Client: Which surface of the target, acylphosphatase, does this antibody Fv cover?

Consultant: A helix, the exposed edge of the neighbouring sheet, and the N-terminus. All structures and outcomes here are computed predictions about the interface, not measurements.

Client: The target is: MAIKRVCMVLKGKVQGVFFRDFAKQNANKLGIVGYAKNLRNGDLEIVAQGEGGKVEEFMRLCKRGPIFAKVETVEANDEDIESEDEYEFFDIRYS

The starting design is: VH: EVQLQESGPGLVKPSQSLSLTCTVTGYSITIGYSWNWLRQLPGNKLEWMGYIDYDVIIIYNPSLKRRISITRDTSKNQFFLQLNSVTTEDTATYYCARGKTKGLSYIDYWGQGTSVTVSS VL: DIQMTQTTSSLSASLGDRVTISCRASQDVKKRLNWYQQKPDGTVKLLIYYASNLYSGVPSRFSGSGSGTDYSLTISNLDQDDIATYFCQQFDPFRSTFGGGTKLEIK

Structure prediction before any mutation:
Amino acid sequence: MAIKRVCMVLKGKVQGVFFRDFAKQNANKLGIVGYAKNLRNGDLEIVAQGEGGKVEEFMRLCKRGPIFAKVETVEANDEDIESEDEYEFFDIRYS
Amino acid sequence: EVQLQESGPGLVKPSQSLSLTCTVTGYSITIGYSWNWLRQLPGNKLEWMGYIDYDVIIIYNPSLKRRISITRDTSKNQFFLQLNSVTTEDTATYYCARGKTKGLSYIDYWGQGTSVTVSS
Amino acid sequence: DIQMTQTTSSLSASLGDRVTISCRASQDVKKRLNWYQQKPDGTVKLLIYYASNLYSGVPSRFSGSGSGTDYSLTISNLDQDDIATYFCQQFDPFRSTFGGGTKLEIK
């Protein structure tokens, strides 16, 4: 599959459970770049860019989440990629 | 055998929301597969709208992202489409369908389709 | 984004004929391409997946071929029941795109 960029919003118990670290570790294993960011409403935003099959695998891992998370839903869509160089690594974003 | 049946109003006024129900029999929507909404616009234009899968991963067509919501009710084995702020360009035949996204991907069971007209 | 083009919108053939319906992708889809049949009553069935795999219960007179950007569906020994519109589909877990369809008529 081609390179994909997917924006995901995870709902449930997803903050305060080391989720962003979990996401970064799995992204690195799968060759995924992008970021994970806590949202003010309690949701988790993840942008994932990589080979489409790996992005899907990453999304499944995020649905399971780290041990103390409870991911109720993942809502996602692909995005147009204007530059593949926009992300060089998977970043944890604050604020 | 797996069967899908669309239901909902056939006429919706512009600017309102379109709401459809897909009732699934013969397979639990929580066990596997993706549960898709599609539509056929005038001129044979088939458009995939999005899905909710067995694990509550919801994927939308980017062209509809701002207006679409797909949800489910596992106690009734149903999943739902809501399309907000409709215009006459949303007049179409709407289908619900079972898909497979892992491995060799396809859509194998389709509902009968339900006609929806957006008109004053 | 990937566009699927079926340049032939309508095709007329005789019973017993062999017909080929073409589909072109705007980029390499690596055989992730399916074919569907839509009957005049609106009923839709999967025929072919992954470019050439025959779906269970589909008659063997249907076959699919192609790679890269160019794909085709072949219907051998054309039957009255084959009156339908045929759609190709690129499938991606994050988006799916259909061709414009090819309507097959029997003269």

Consultant: Numbering is sequential along each chain. Binder residues carry VH or VL; the others are the target's.

Client: The first round changes VH isoleucine 57 to leucine. The isoleucine rests against Met59, Arg60 and Lys63 on the helix.

Consultant: Predicted binding is reduced, so the starting design stays. Leucine touches Val74 instead, and VH Asp55 loses a hydrogen bond to Lys63, suggesting a looser hold on the helix.

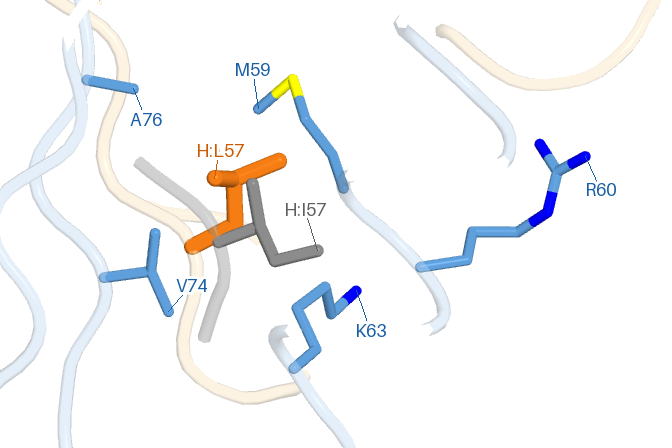
VH isoleucine 57 (gray) to leucine (orange), with target Met59, Arg60, Lys63 and Val74 in blue. The close-ups each come from a single predicted structure, whose polar contacts are dashed; a bond that most other predictions lack is treated as absent in the text.

Client: What about VL lysine 30 to tyrosine? The lysine only grazes Met1.

Consultant: That is expected to help, and becomes the current lead. Tyrosine lies against Met1, whose greasy side chain probably suits a neutral ring better than a charge.

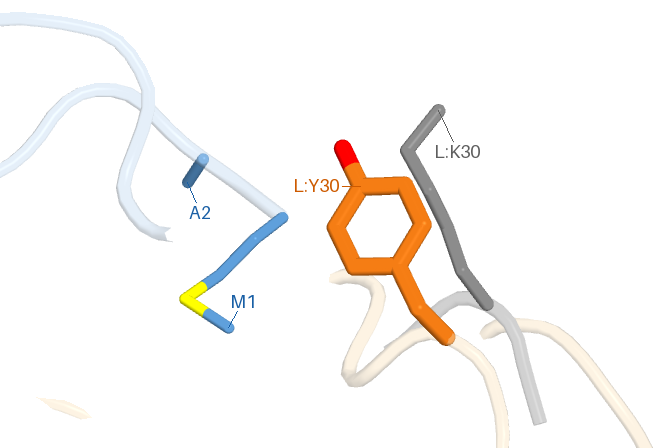
VL lysine 30 to tyrosine, beside Met1 and Ala2.

Client: Next come VH isoleucine 57 to leucine and VH isoleucine 59 to methionine together. The former touches target Met59, Arg60 and Lys63, the latter target Met59 and Ala76.

Consultant: Predicted binding is improved, and both carry forward. Leucine now bridges target Met59, Lys63 and Val74, while methionine lies along Ala76 and Asn77. The flexible methionine may let leucine settle where it previously could not, but neither earns the credit alone.

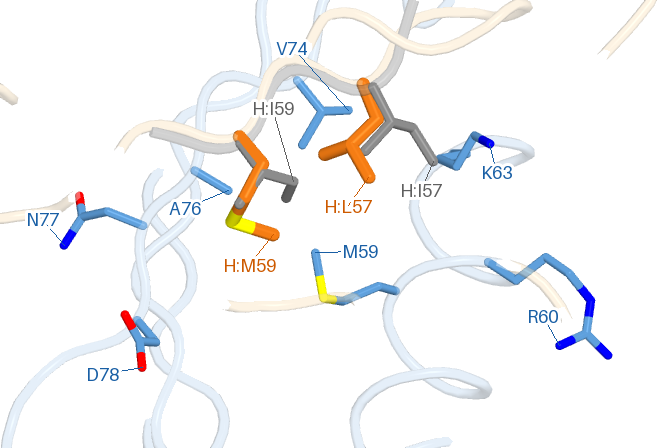
VH isoleucine 57 to leucine and VH isoleucine 59 to methionine, near target Met59, Lys63 and Ala76.

Client: And VL tyrosine 30 to phenylalanine? Tyrosine now contacts Met1 and Ala2, and hydrogen-bonds to the Met1 backbone.

Consultant: Predicted binding is essentially unchanged, so tyrosine stays. Phenylalanine keeps only the Met1 packing, so the hydrogen bond seems dispensable.

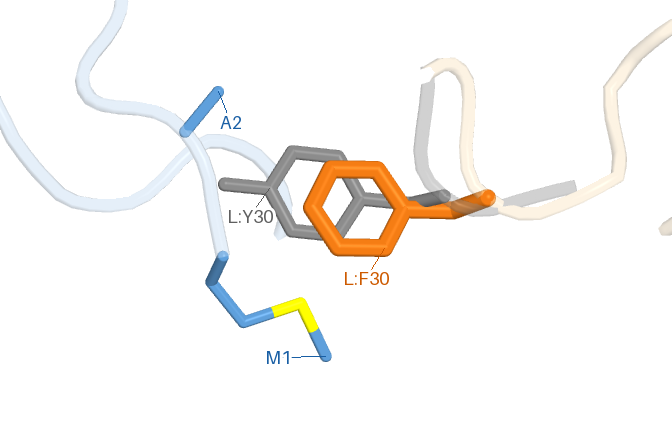
VL tyrosine 30 to phenylalanine, beside Met1 and Ala2.

Client: What does VL arginine 95 to serine do? Arginine forms salt bridges with Asp78 and Asp80.

Consultant: It is expected to hurt, and is dropped. Serine scarcely reaches Asp78, likely leaving this acidic patch without a countercharge. VH Asp53 also loses its salt bridge to Lys63.

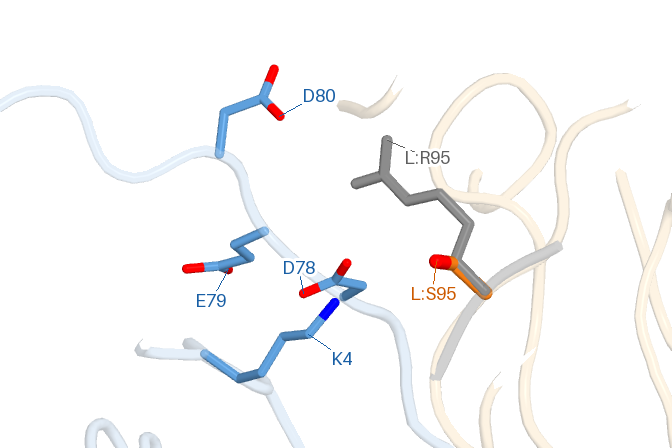
VL arginine 95 to serine, near Asp78 and Asp80.

Client: How about VL proline 93 to histidine? Proline sits against Glu56.

Consultant: Predicted affinity stays about level, and proline remains. Histidine touches both Glu56 and target Met59, but its polar ring may gain little there.

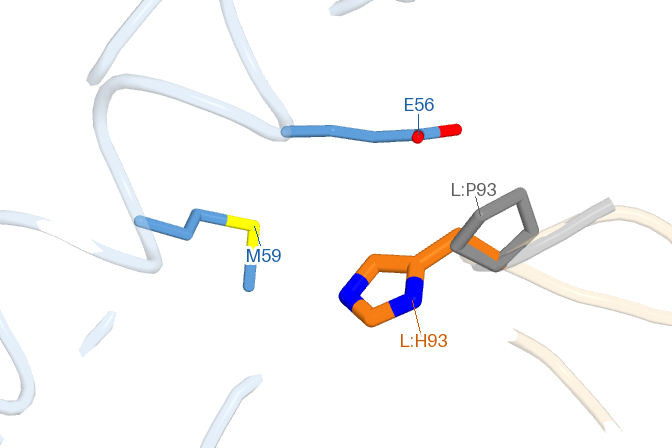
VL proline 93 to histidine, with target Glu56 and Met59.

Client: Then VL phenylalanine 94 to histidine? Phenylalanine nestles between helix and sheet, among Lys4, Val6, Gly52, Val55, Glu56, Met59 and Asp78.

Consultant: That variant is predicted to bind far worse. Histidine hydrogen-bonds to Glu56 and Asp78 but loses the other contacts. Polar bonds apparently cannot replace filling this hydrophobic pocket.

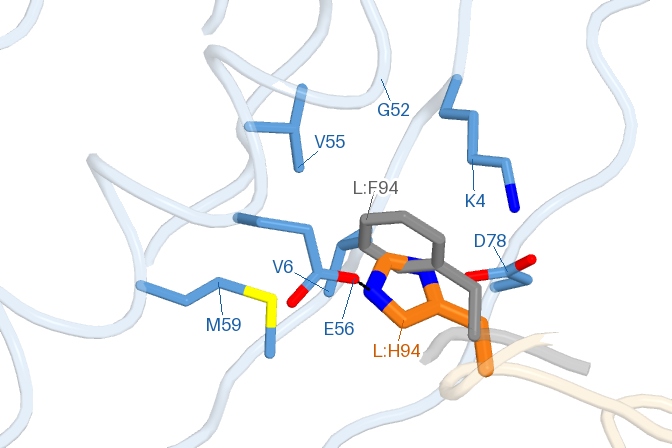
VL phenylalanine 94 to histidine, among Val6, Val55, Glu56 and Asp78.

Client: Another round pairs VH leucine 57 to arginine with VL tyrosine 30 to isoleucine. Leucine contacts target Met59, Lys63 and Val74; tyrosine contacts Met1 and Ala2.

Consultant: Predicted binding is greatly reduced, and the complex cannot be modelled reliably. Arginine beside Lys63 could be repelled, but either substitution might be responsible.

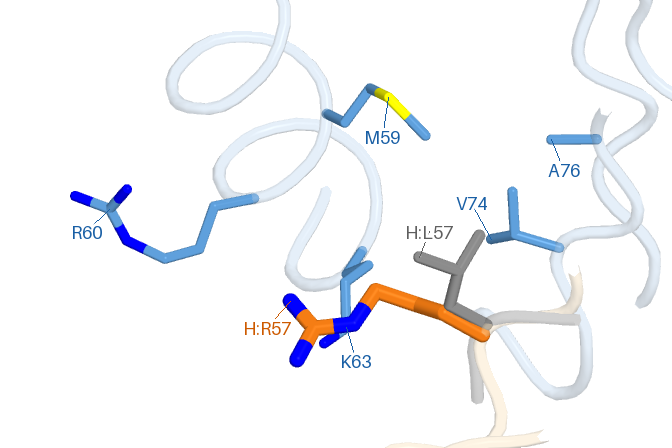
VH leucine 57 to arginine, overlaid on the earlier pose near target Met59, Lys63 and Val74.

Client: What of VL phenylalanine 94 to leucine, in the pocket lined by Val6 and Val55?

Consultant: It is expected to reduce affinity sharply. Leucine retains only Lys4, Met59 and Asp78 on the target, missing both valines. Hydrophobicity seems insufficient without the ring's reach.

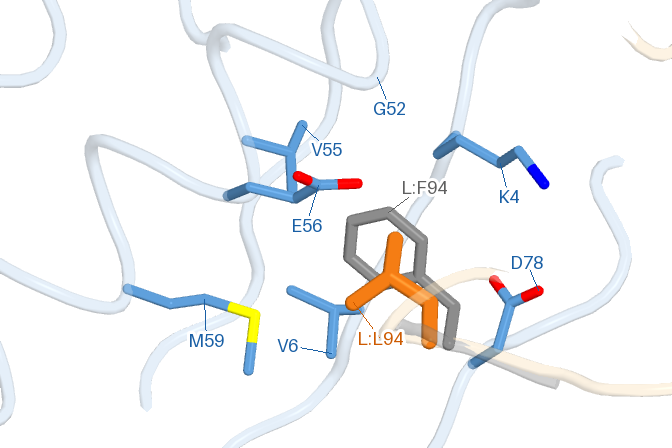
VL phenylalanine 94 to leucine, among Lys4, Val6, Val55 and Asp78.

Client: And VL tyrosine 30 to tryptophan, where tyrosine covers Met1 and Ala2?

Consultant: Little difference is predicted, so the current lead stands. Tryptophan merely brushes Ala2, while VH Lys65 gains a hydrogen bond to Asn77. That may compensate, or close packing on Met1 may matter little.

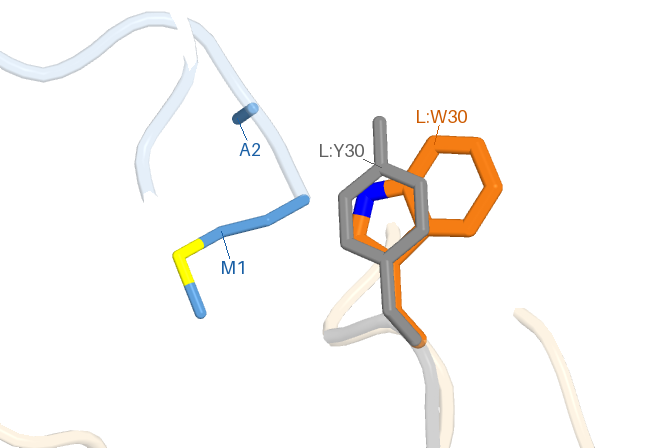
VL tyrosine 30 to tryptophan, beside Met1 and Ala2.

Client: Now VH methionine 59 to glutamine with VL phenylalanine 94 to isoleucine. Methionine lies along Ala76 and Asn77, and phenylalanine occupies the valine-lined pocket.

Consultant: The pair is expected to hurt badly, with no dependable placement on the target. Losing the ring plausibly contributes, though glutamine's share is unknown.

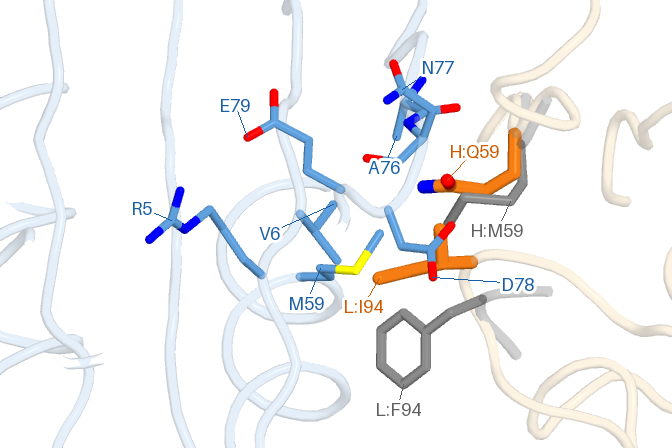
VH methionine 59 to glutamine and VL phenylalanine 94 to isoleucine, overlaid on the earlier pose near Val6, Ala76 and Asn77.

Client: How does VL proline 93 to phenylalanine fare? Proline still touches Glu56.

Consultant: It is expected to enhance affinity, and joins the current lead. Phenylalanine contacts Glu56 and target Met59, just as histidine does, so contacts alone don't explain the difference. A less polar ring probably suits the methionine better.

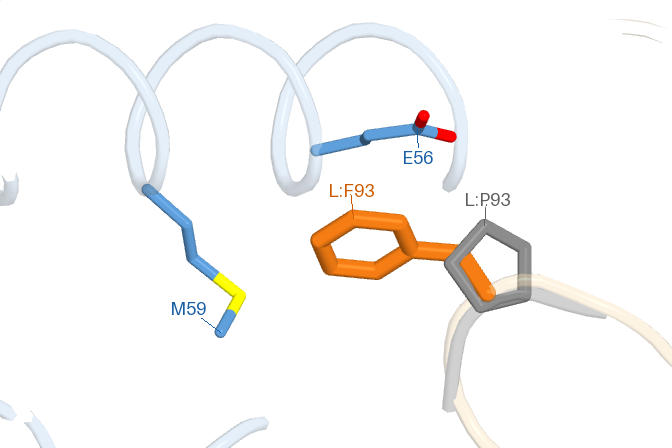
VL proline 93 to phenylalanine, with target Glu56 and Met59.

Client: What about VH methionine 59 to leucine, where methionine meets Ala76 and Asn77?

Consultant: Predicted binding is much reduced. Leucine keeps both neighbours, and only VL Arg32's contact with Met1 disappears, which hardly explains so large a drop. An unbranched chain may fit better along this strand.

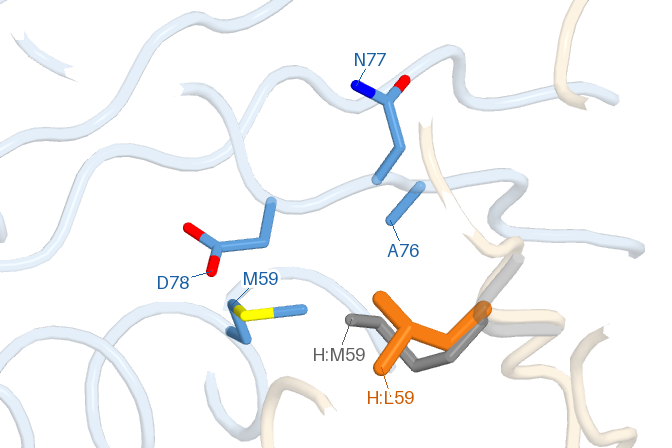
VH methionine 59 to leucine, beside Ala76 and Asn77.

Client: Suppose VH methionine 59 to leucine comes with VL phenylalanine 94 to lysine, altering both that strand contact and the ring against Val6 and Val55?

Consultant: This design is predicted to bind far worse, and no trustworthy arrangement emerges. The leucine is already unfavorable alone, and burying lysine's charge probably adds a penalty.

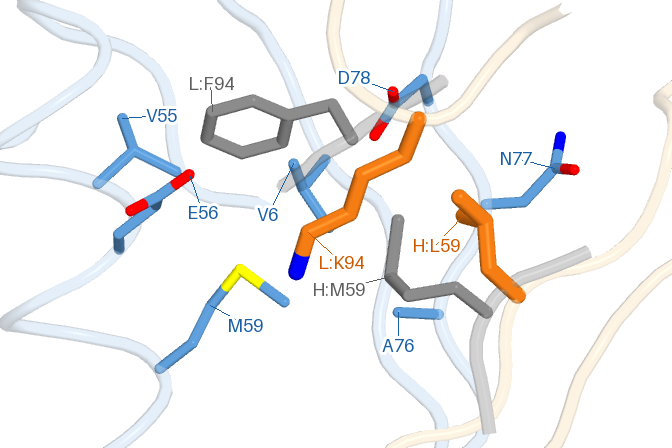
VH methionine 59 to leucine and VL phenylalanine 94 to lysine, near Val6, Val55 and Ala76.

Client: And VH aspartate 53 to tyrosine? Aspartate forms a salt bridge with Lys63.

Consultant: A large loss of affinity is expected. Tyrosine hardly meets Lys63, and VH Leu57 loses touch with it too. The negative charge likely helps hold that lysine in place.

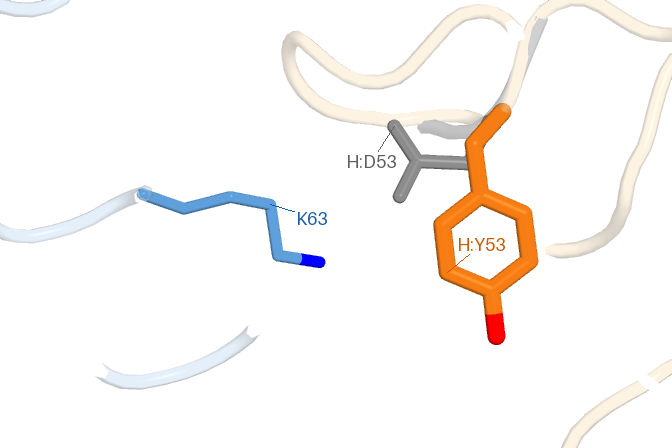
VH aspartate 53 to tyrosine, beside Lys63.

Client: Which design is best overall?

Consultant: The one combining VH Leu57, VH Met59, VL Tyr30 and VL Phe93, which is predicted to bind far better than the start: VH: EVQLQESGPGLVKPSQSLSLTCTVTGYSITIGYSWNWLRQLPGNKLEWMGYIDYDVLIMYNPSLKRRISITRDTSKNQFFLQLNSVTTEDTATYYCARGKTKGLSYIDYWGQGTSVTVSS VL: DIQMTQTTSSLSASLGDRVTISCRASQDVYKRLNWYQQKPDGTVKLLIYYASNLYSGVPSRFSGSGSGTDYSLTISNLDQDDIATYFCQQFDFFRSTFGGGTKLEIK

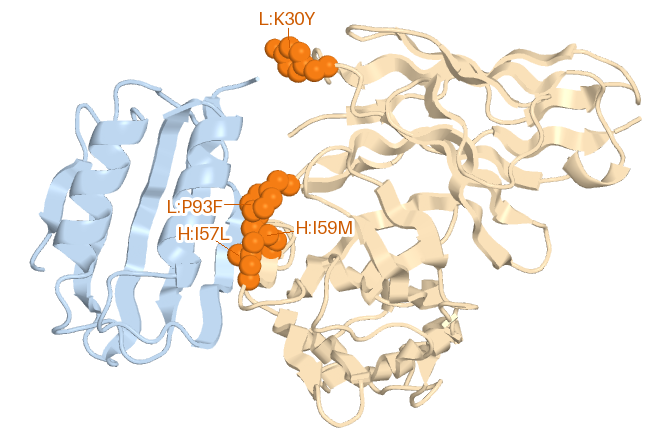
The final complex, with the target pale blue, the binder pale orange and the changed side chains as orange spheres.

Client: So what does this target want from a binder?

Consultant: The predictions favor a CDR-H2 that pairs with the sheet's edge, through backbone hydrogen bonds from VH Val56, VH Ile58 and VH Tyr60 to Val74 and Ala76. Alongside, they prefer VH Leu57 together with a flexible VH Met59.

In CDR-L3, they favor VL Phe94 in the pocket between helix and sheet, and a nonpolar ring at VL 93 against the helix. Around these, charges are matched: VH Asp53 and VH Asp55 face Lys63, while VL Arg95 faces Asp78 and Asp80. VL 30 is more forgiving, accepting tyrosine, phenylalanine or tryptophan about equally.

They argue against smaller or polar residues at VL 94, leucine at VH 59, and giving up the salt bridges at VH 53 or VL 95.